The target is a helix-turn-helix domain-containing protein from Rhizobiaceae, or possibly one domain of it.

Target sequence: MKICGRKAKSEMLADHTSNPNTLAGGFAPATSSLPIRPGAERRSGLTPWQCRRVCAYVSANIANPIRVSDLATEAGISVGHFARGFMITFGTSPSSFIRAERIAKAKDIMSSSSRPLSFVAKQCGLADHAHFCRLFRRFEGVSPSAWRQRELREVGTARLNF

The starting design, an 84-residue minibinder: MLEKYVAEVKSEKDLRELAREIKERLEELLGSKATLSSFYLNKDEDGNPKLTFIMRHKGNIIIVTLAERDGRYSLSSVMILDLN

Computed backbone of the complex, before any changes:
Amino acid sequence: MKICGRKAKSEMLADHTSNPNTLAGGFAPATSSLPIRPGAERRSGLTPWQCRRVCAYVSANIANPIRVSDLATEAGISVGHFARGFMITFGTSPSSFIRAERIAKAKDIMSSSSRPLSFVAKQCGLADHAHFCRLFRRFEGVSPSAWRQRELREVGTARLNF
Amino acid sequence: MLEKYVAEVKSEKDLRELAREIKERLEELLGSKATLSSFYLNKDEDGNPKLTFIMRHKGNIIIVTLAERDGRYSLSSVMILDLN
């Protein structure tokens, strides 16, 4: 068992409060033929408590560089354990998740303000404008400026009653 | 490369429609708008296909997991992470 004594108890409590389907899905097909292994925490995802700490850290540091090792520290486990558990729970890598959150933050700023796109990129930790535009197109299918223009048109259309 | 999970789902159009439906149902339940951050097709610990949707709502993160059975995806879990 990896010594990450900071978090073992929290995992147990989170499991107690989690969705009943999680408990039901864990035992069905193979439990009768597998040895009982109390230290096999690597076969499950992150606990809700670990997820909360990681997501809070990402949100608080979205404008700055974020290292995967910092997220593993927040979860109280090794980087290897963290990467595997994160993939199980979030369905993607930590770095891909961070990029998605930065784009989501960018959309929030662009929808709620008229700040220039350079400001938006900086607030989302995407200081390179070209990289921001490329990443945004990957996630949204259109440029940031086109996305913002469409957003304004849709709001205007919804307010016009004829 | 990781964005390929989104695009390599057999029909990106079908996944976008499913994501929209889930988002709308969550908005009805929550009483306000949510934002879809991303979605991914991958496998659970047993190697079975699953879909994971990550959404934002009032600063919270919502993780919705659908499990595949007999060609259909159904809700497996919803995790709401209160980040306040």
């Amino acid at each position: 068992m990896k010594i990450c004594g900071r978090k073992a108890k929290s995992e147990m409590l989170a499991d107690h409060t989690s969705n009943p389907n999680t408990l039901a899905g864990g035992f069905a097909p193979a439990t009768s033929s597998l040895p009982i292994r109390p230290g096999a925490e690597r076969r499950s995802g992150l606990t809700p408590w670990q997820c909360r700490r990681v997501c809070a850290y990402v949100s608080a540091n979205i404008a700055n560089p974020i290292r995967v090792s910092d997220l593993a520290t927040e979860a109280g486990i090794s980087v290897g354990h963290f990467a595997r558990g994160f993939m199980i729970t979030f369905g993607t890598s930590p770095s891909s998740f961070i990029r998605a959150e930065r784009i989501a933050k960018a959309k929030d700023i662009m929808s709620s303000s008229s700040r220039p796109l350079s400001f938006v990129a900086k607030q989302c930790g995407l200081a390179d404008h070209a990289h921001f535009c490329r990443l945004f197109r990957r996630f949204e299918g259109v440029s940031p400026s086109a996305w913002r223009q469409r957003e304004l048109r849709e709001v205007g259309t919804a307010r016009l009653n004829f | 490369m990781l964005e390929k999970y989104v695009a390599e789902v057999k029909s990106e159009k079908d996944l976008r429609e499913l994501a929209r439906e889930i988002k709308e149902r969550l908005e009805e339940l929550l009483g306000s708008k949510a934002t879809l951050s991303s979605f991914y097709l991958n496998k659970d610990e047993d190697g079975n296909p699953k879909l994971t949707f990550i959404m934002r709502h009032k600063g919270n993160i919502i993780i919705v997991t659908l499990a595949e059975r007999d060609g259909r995806y159904s809700l497996s879990s919803v995790m709401i992470l209160d980040l306040n």

The site is largely helical. The binder's strands lie against target P48, C51 and C55 and a patch around target F90 and F97, with the target's acidic E101 and D108 alongside. All structures and binding outcomes here are model predictions, with nothing measured in an assay. Each round is compared with the reference, the best design so far.

## Round 1

Q: Do S37R, Y40F, N42S and K43R undermine what the starting design does well?

A: No, they are predicted to build on it, and all four enter the reference. On the binder's first strand, S37 hydrogen-bonds to target E101, whereas the longer, positive R37 forms salt bridges with target E101 and D108 and rests against A104. Binder Y40 lies on target G91 and T92, while F40, lacking the hydroxyl, meets the more hydrophobic set of T92, F97 and A100. Binder S42 keeps contact with target G91 but loses N42's hydrogen bond, and position 43 has no steady partner either way. Better charge pairing and packing plausibly help, but the pose changes and no substitution is isolated.

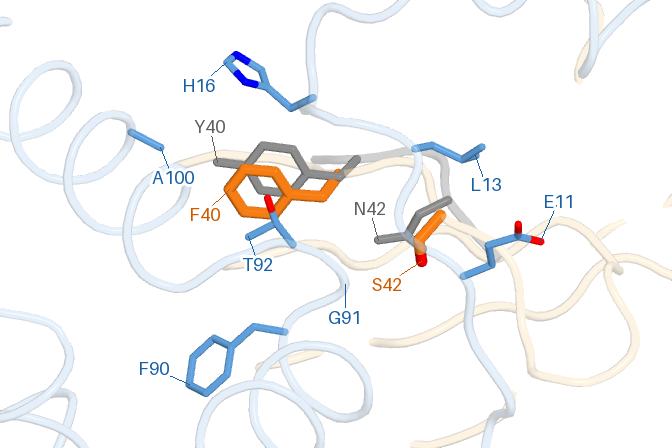
Y40F and N42S near target F90, G91, T92 and A100, with old side chains gray, new ones orange and target residues blue. The close-ups each come from a single predicted structure, whose polar contacts are dashed; the text counts only contacts that most of the models share.

## Round 2

Q: What is the expected binding outcome of E12R and E45Q?

A: Likely improved, and both join the reference. In the binder's first helix, E12 has no lasting contact, but R12 hydrogen-bonds to the backbone of target F139. In a binder loop, E45 only grazes target R42 and R43, while Q45 packs against both and hydrogen-bonds to the latter's backbone. As the pose shifts, binder D46 gains a salt bridge with target R42. Both new side chains can donate hydrogen bonds, unlike charged glutamate, which may explain the gain.

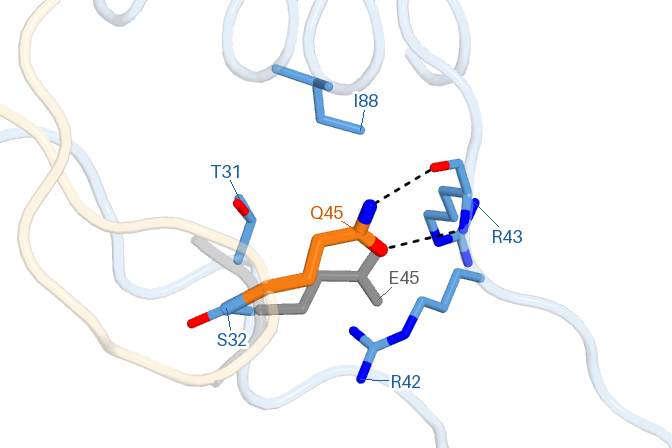
E45Q beside target R42, R43 and I88.

## Round 3

Q: Would R16K, E28A, L36Q and F39S be a step backward?

A: Yes, predicted binding worsens, so they are dropped. The pose changes, and binder helix position 16 trades a faint touch on target F139 and E140 for one on L13. The other positions have no steady contact before or after, so contacts explain little. Making two hydrophobic strand residues polar might unsettle the binder's fold.

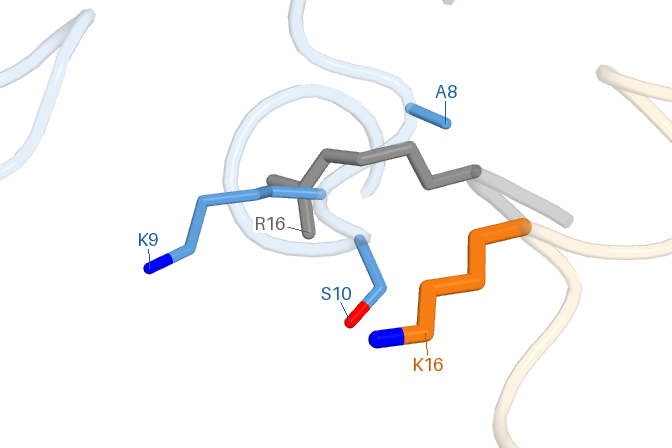
R16K near target A8, K9 and S10.

## Round 4

Q: If the binder carried R37L, F39L, Q45Y and T52F, would binding get stronger?

A: No, it is predicted to weaken sharply, and the reference stays. Binder L37 reaches target A100 and E101 but cannot form arginine's salt bridges. Binder Y45 still lies against target R42 and R43, without the hydrogen bond. On the second strand, bulky F52 spreads from target F90 onto T89 and G91, while binder position 39 stays out of contact. Lost polar bonds or crowding could underlie the new pose and the decline.

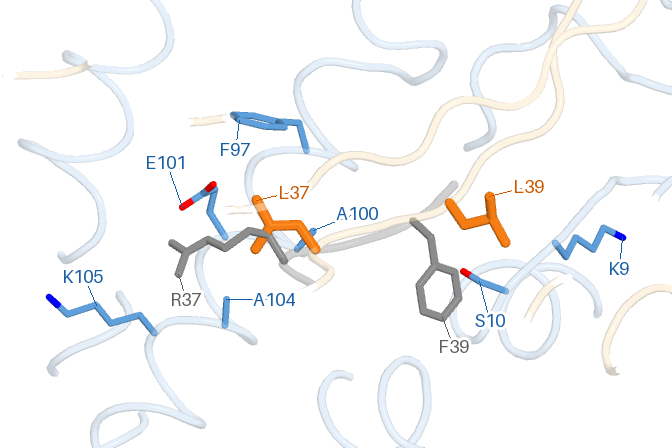
R37L and F39L with target F97, A100, E101 and A104.

## Round 5

Q: What do R16Y and D82N do to affinity?

A: They leave predicted affinity about the same and are not kept. Binder Y16 loses arginine's light touch on target F139 and E140. On the fourth strand, D82's backbone hydrogen bond to target R52 fades to a glancing contact with N82. Neither interaction appears essential.

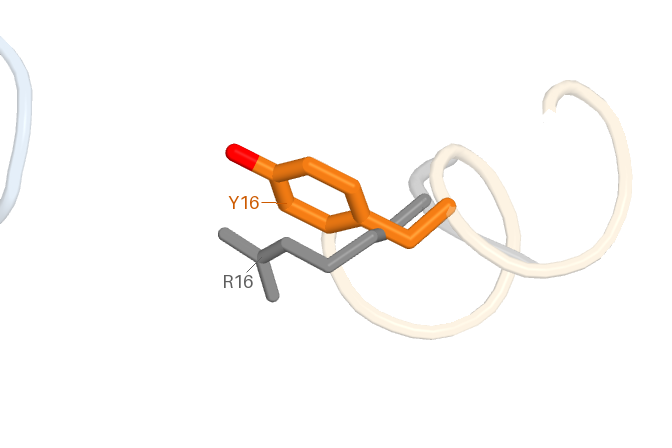
R16Y, with no target residue close enough to draw.

## Round 6

Q: Do R16Y and I63V undermine the reference?

A: No, the variant keeps pace in the predictions, without replacing it. Binder Y16 again has no steady partner. On the third strand, V63 is a carbon smaller than isoleucine but still meets target F90, suggesting that either branched side chain serves. The shifted pose pairs binder R56 with target E101 and binder L83 with target A56, while binder L81 leaves target P48.

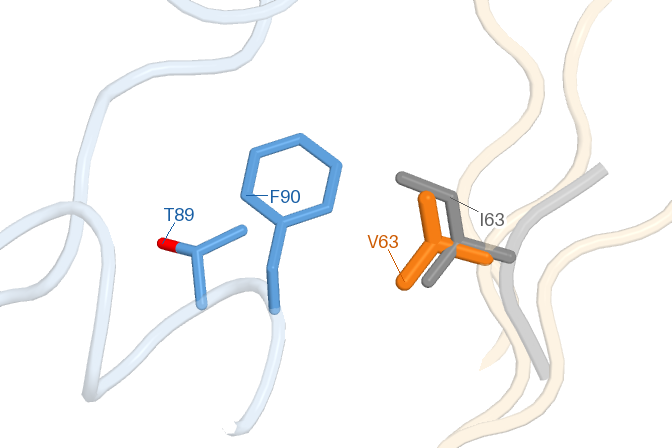
I63V beside target T89 and F90.

## Round 7

Q: How is binding expected to fare with L36F, R43K, Q45E and D46Y?

A: Likely much impaired, so the reference stands. Binder E45 merely brushes target R43, giving up glutamine's packing and hydrogen bond, and binder Y46 loses the salt bridge to target R42. Binder K43 loses a faint contact with target D15, and position 36 has none either way. Binder R12 also loses its bond to target F139. The loop's loosened hold may contribute, though the effects cannot be separated.

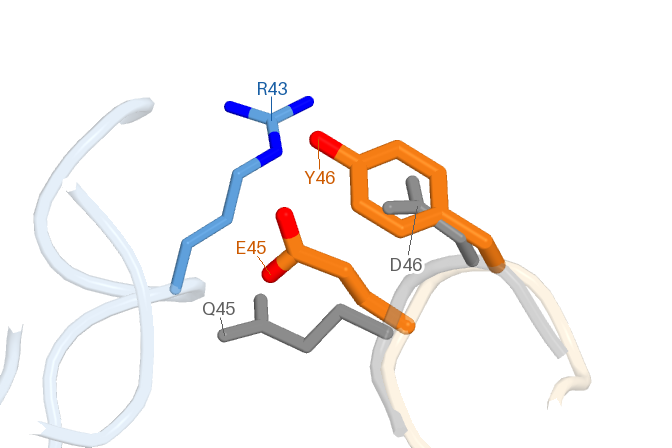
Q45E and D46Y near target R43.

## Round 8

Q: Would L36A, L41V, S42R and G47M set this binder back?

A: Yes, modelled binding worsens greatly, and none is kept. Binder R42 touches target M87 as well as serine's partner, G91. Binder position 41 still skims target G91, and positions 36 and 47 remain without steady partners. No lost contact at these positions explains the result. Arginine may be too large so near the target backbone, or the other substitutions may disturb the strands and change the pose.

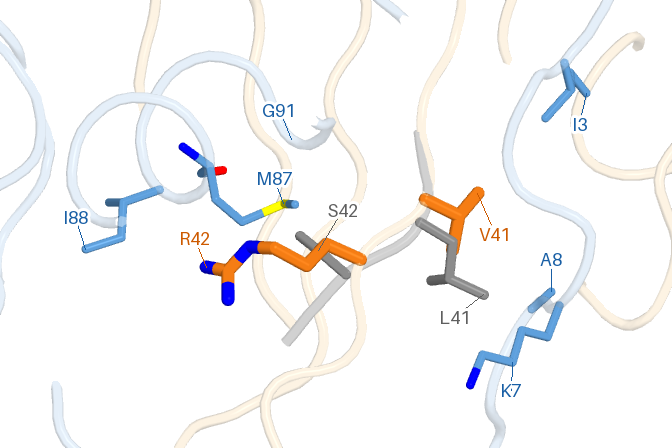
S42R and L41V near target M87, I88 and G91.

## Round 9

Q: Would R20D and L36F make binding stronger?

A: No, it is expected to weaken instead, and both are discarded. Neither binder position has a steady target contact before or after, yet the pose shifts and binder R12 loses its hydrogen bond to target F139. The effect seems indirect, perhaps through the seating of the binder's helix against its strands.

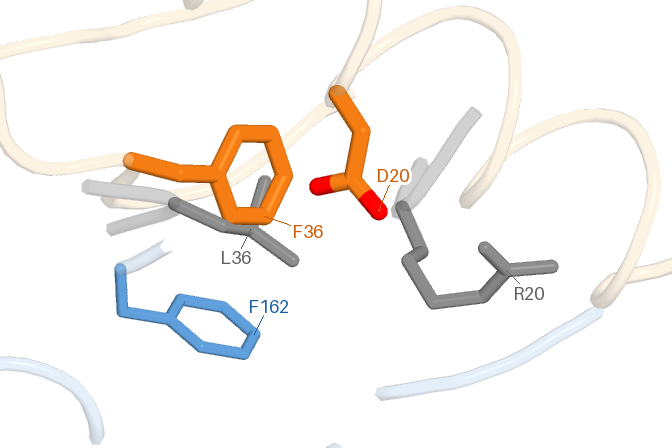
L36F and R20D with target F162.

## Round 10

Q: Put simply, what do L36F and I54F do to affinity?

A: They reduce predicted affinity, so the reference holds. Binder F36 gains contact with target G25, F54 retains isoleucine's partners, target F90 and F97, and binder L83 picks up target A56. However, binder R12's hydrogen bond disappears, as in both earlier variants carrying L36F. That casts suspicion on L36F, although it is not tested alone. Added contacts need not mean a better design.

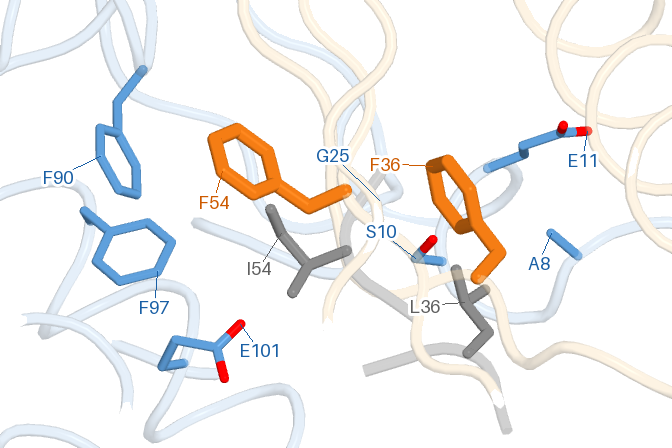
I54F and L36F with target G25, F90 and F97.

## Round 11

Q: Do V9I and D46E undercut what the reference does well?

A: No, computed binding keeps pace, though neither is adopted. Binder loop residue I9 newly grazes target H16, S18 and N21. Binder E46 retains aspartate's charge but is longer, and the salt bridge to target R42 is lost. That bridge may therefore be dispensable.

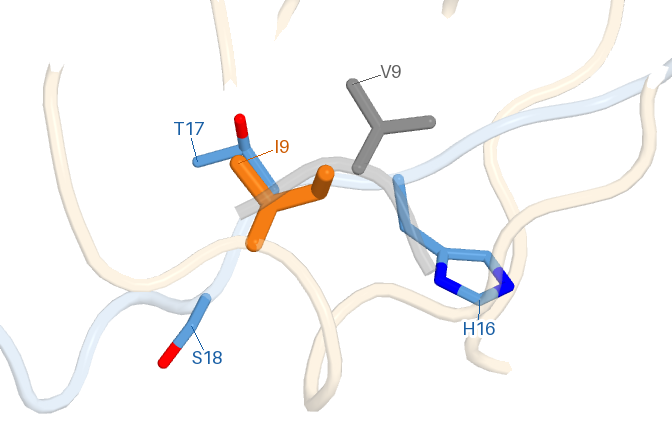
V9I near target H16, T17 and S18.

## Round 12

Q: What is the expected outcome of L2M, R16A, R25F and D44Y?

A: Binding is likely impaired, and the reference is unchanged. In a different pose, binder M2 loosens leucine's packing on target I3, and A16 loses the light contacts with target F139 and E140. Binder position 25 moves from grazing target M1 to resting on H16, while binder Y44 newly brushes target A40. The new aromatic contacts apparently fail to compensate, but no single cause stands out.

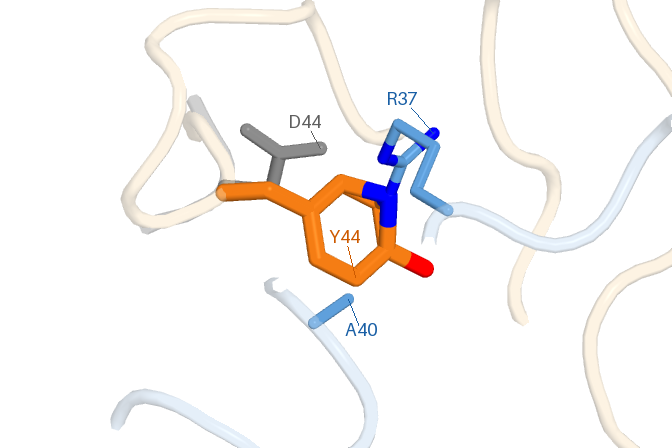
D44Y near target R37 and A40.

## Round 13

Q: Would L2M and R20W be a step backward?

A: No, the prediction is more like standing still, and neither is carried forward. Binder M2 loses contact with target I3, and helix position 20 has no steady partner as arginine or tryptophan. Packing on target I3 thus seems to matter little.

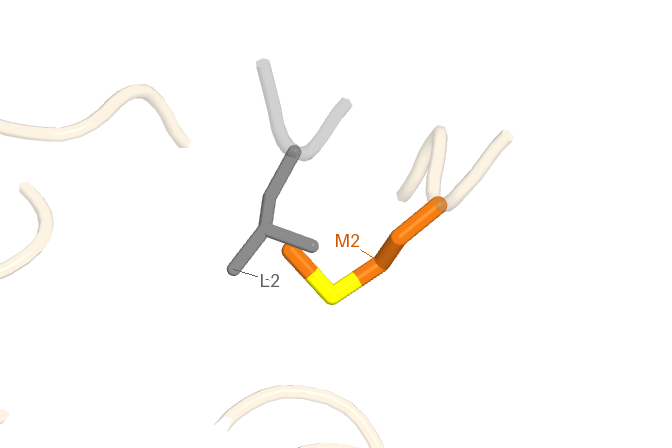
L2M, with no target residue near enough to show.

## Round 14

Q: With K10R and D46E, would binding get stronger?

A: No, predicted binding stays about the same, and the reference remains. Binder loop position 10 stays positive and without steady contact. The pose differs, and binder E46 again lacks the bridge to target R42, further suggesting that it is optional.

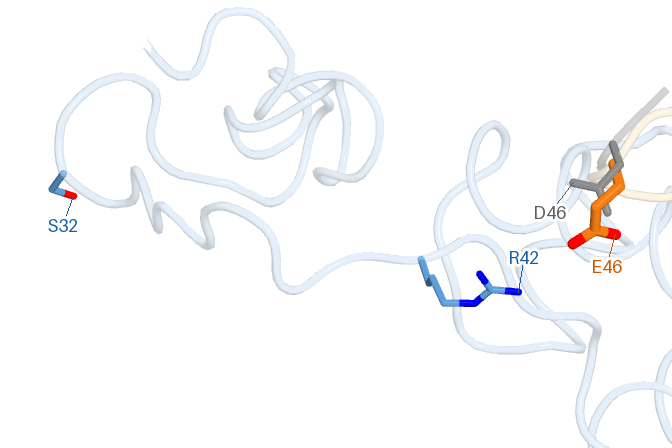
D46E with target S32 and R42.

## Round 15

Q: What do R37K and S42I do to affinity?

A: They greatly reduce predicted affinity and are not kept. The variant cannot be placed reliably on the target, so its contacts are unknown. Lysine keeps the charge but lacks arginine's broad, forked tip, which may be needed to span target E101 and D108. Branched isoleucine may also crowd target G91 where serine fits. Either or both could be responsible.

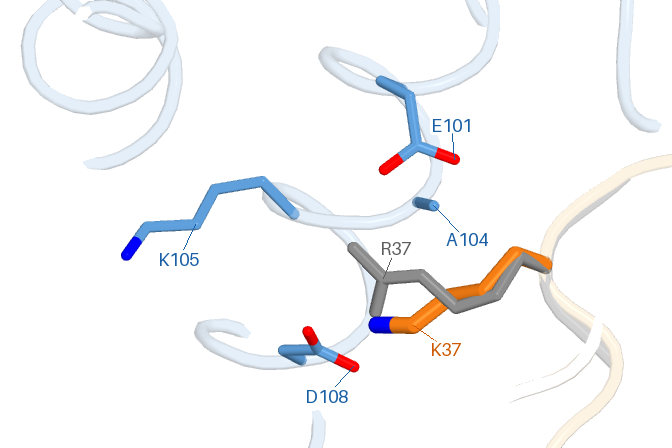
R37K laid onto the reference pose, with target E101, A104, K105 and D108.

## What the target wants

The best design comes from round 2 and carries E12R, S37R, Y40F, N42S, K43R and E45Q. It is predicted to bind far better than the start, with a confidently modelled interface.

Final sequence: MLEKYVAEVKSRKDLRELAREIKERLEELLGSKATLRSFFLSRDQDGNPKLTFIMRHKGNIIIVTLAERDGRYSLSSVMILDLN

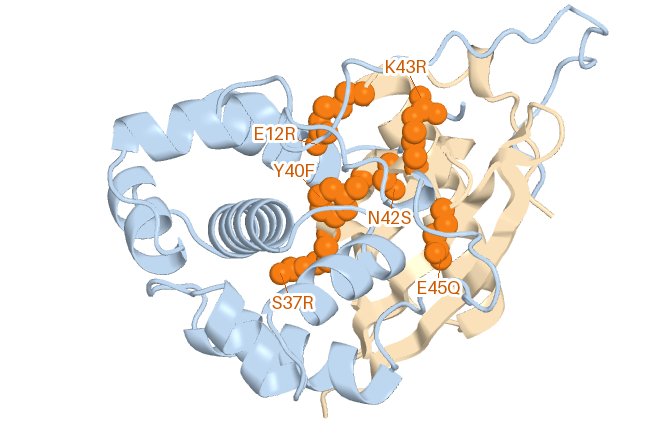
The final complex, with the target pale blue, the binder pale orange and the substituted side chains as orange spheres.

The predictions favor a largely hydrophobic strand face. Binder F40, T52, I54 and I63 cover the patch around target F90 and F97, with valine tolerated at 63, while binder I61, M79, L81 and L83 cover the stretch from target P48 to C55.

Around that face, they favor arginine at binder position 37 for the target's acidic pair, a small residue at 42, and hydrogen-bond donors at 12, 45 and 50 facing the target backbone. The contacts of binder positions 2, 16, 46 and 82 look less important. The predictions argue against replacing binder R37 or Q45, enlarging S42, or changing L36, though each warning rests on substitutions made in combination.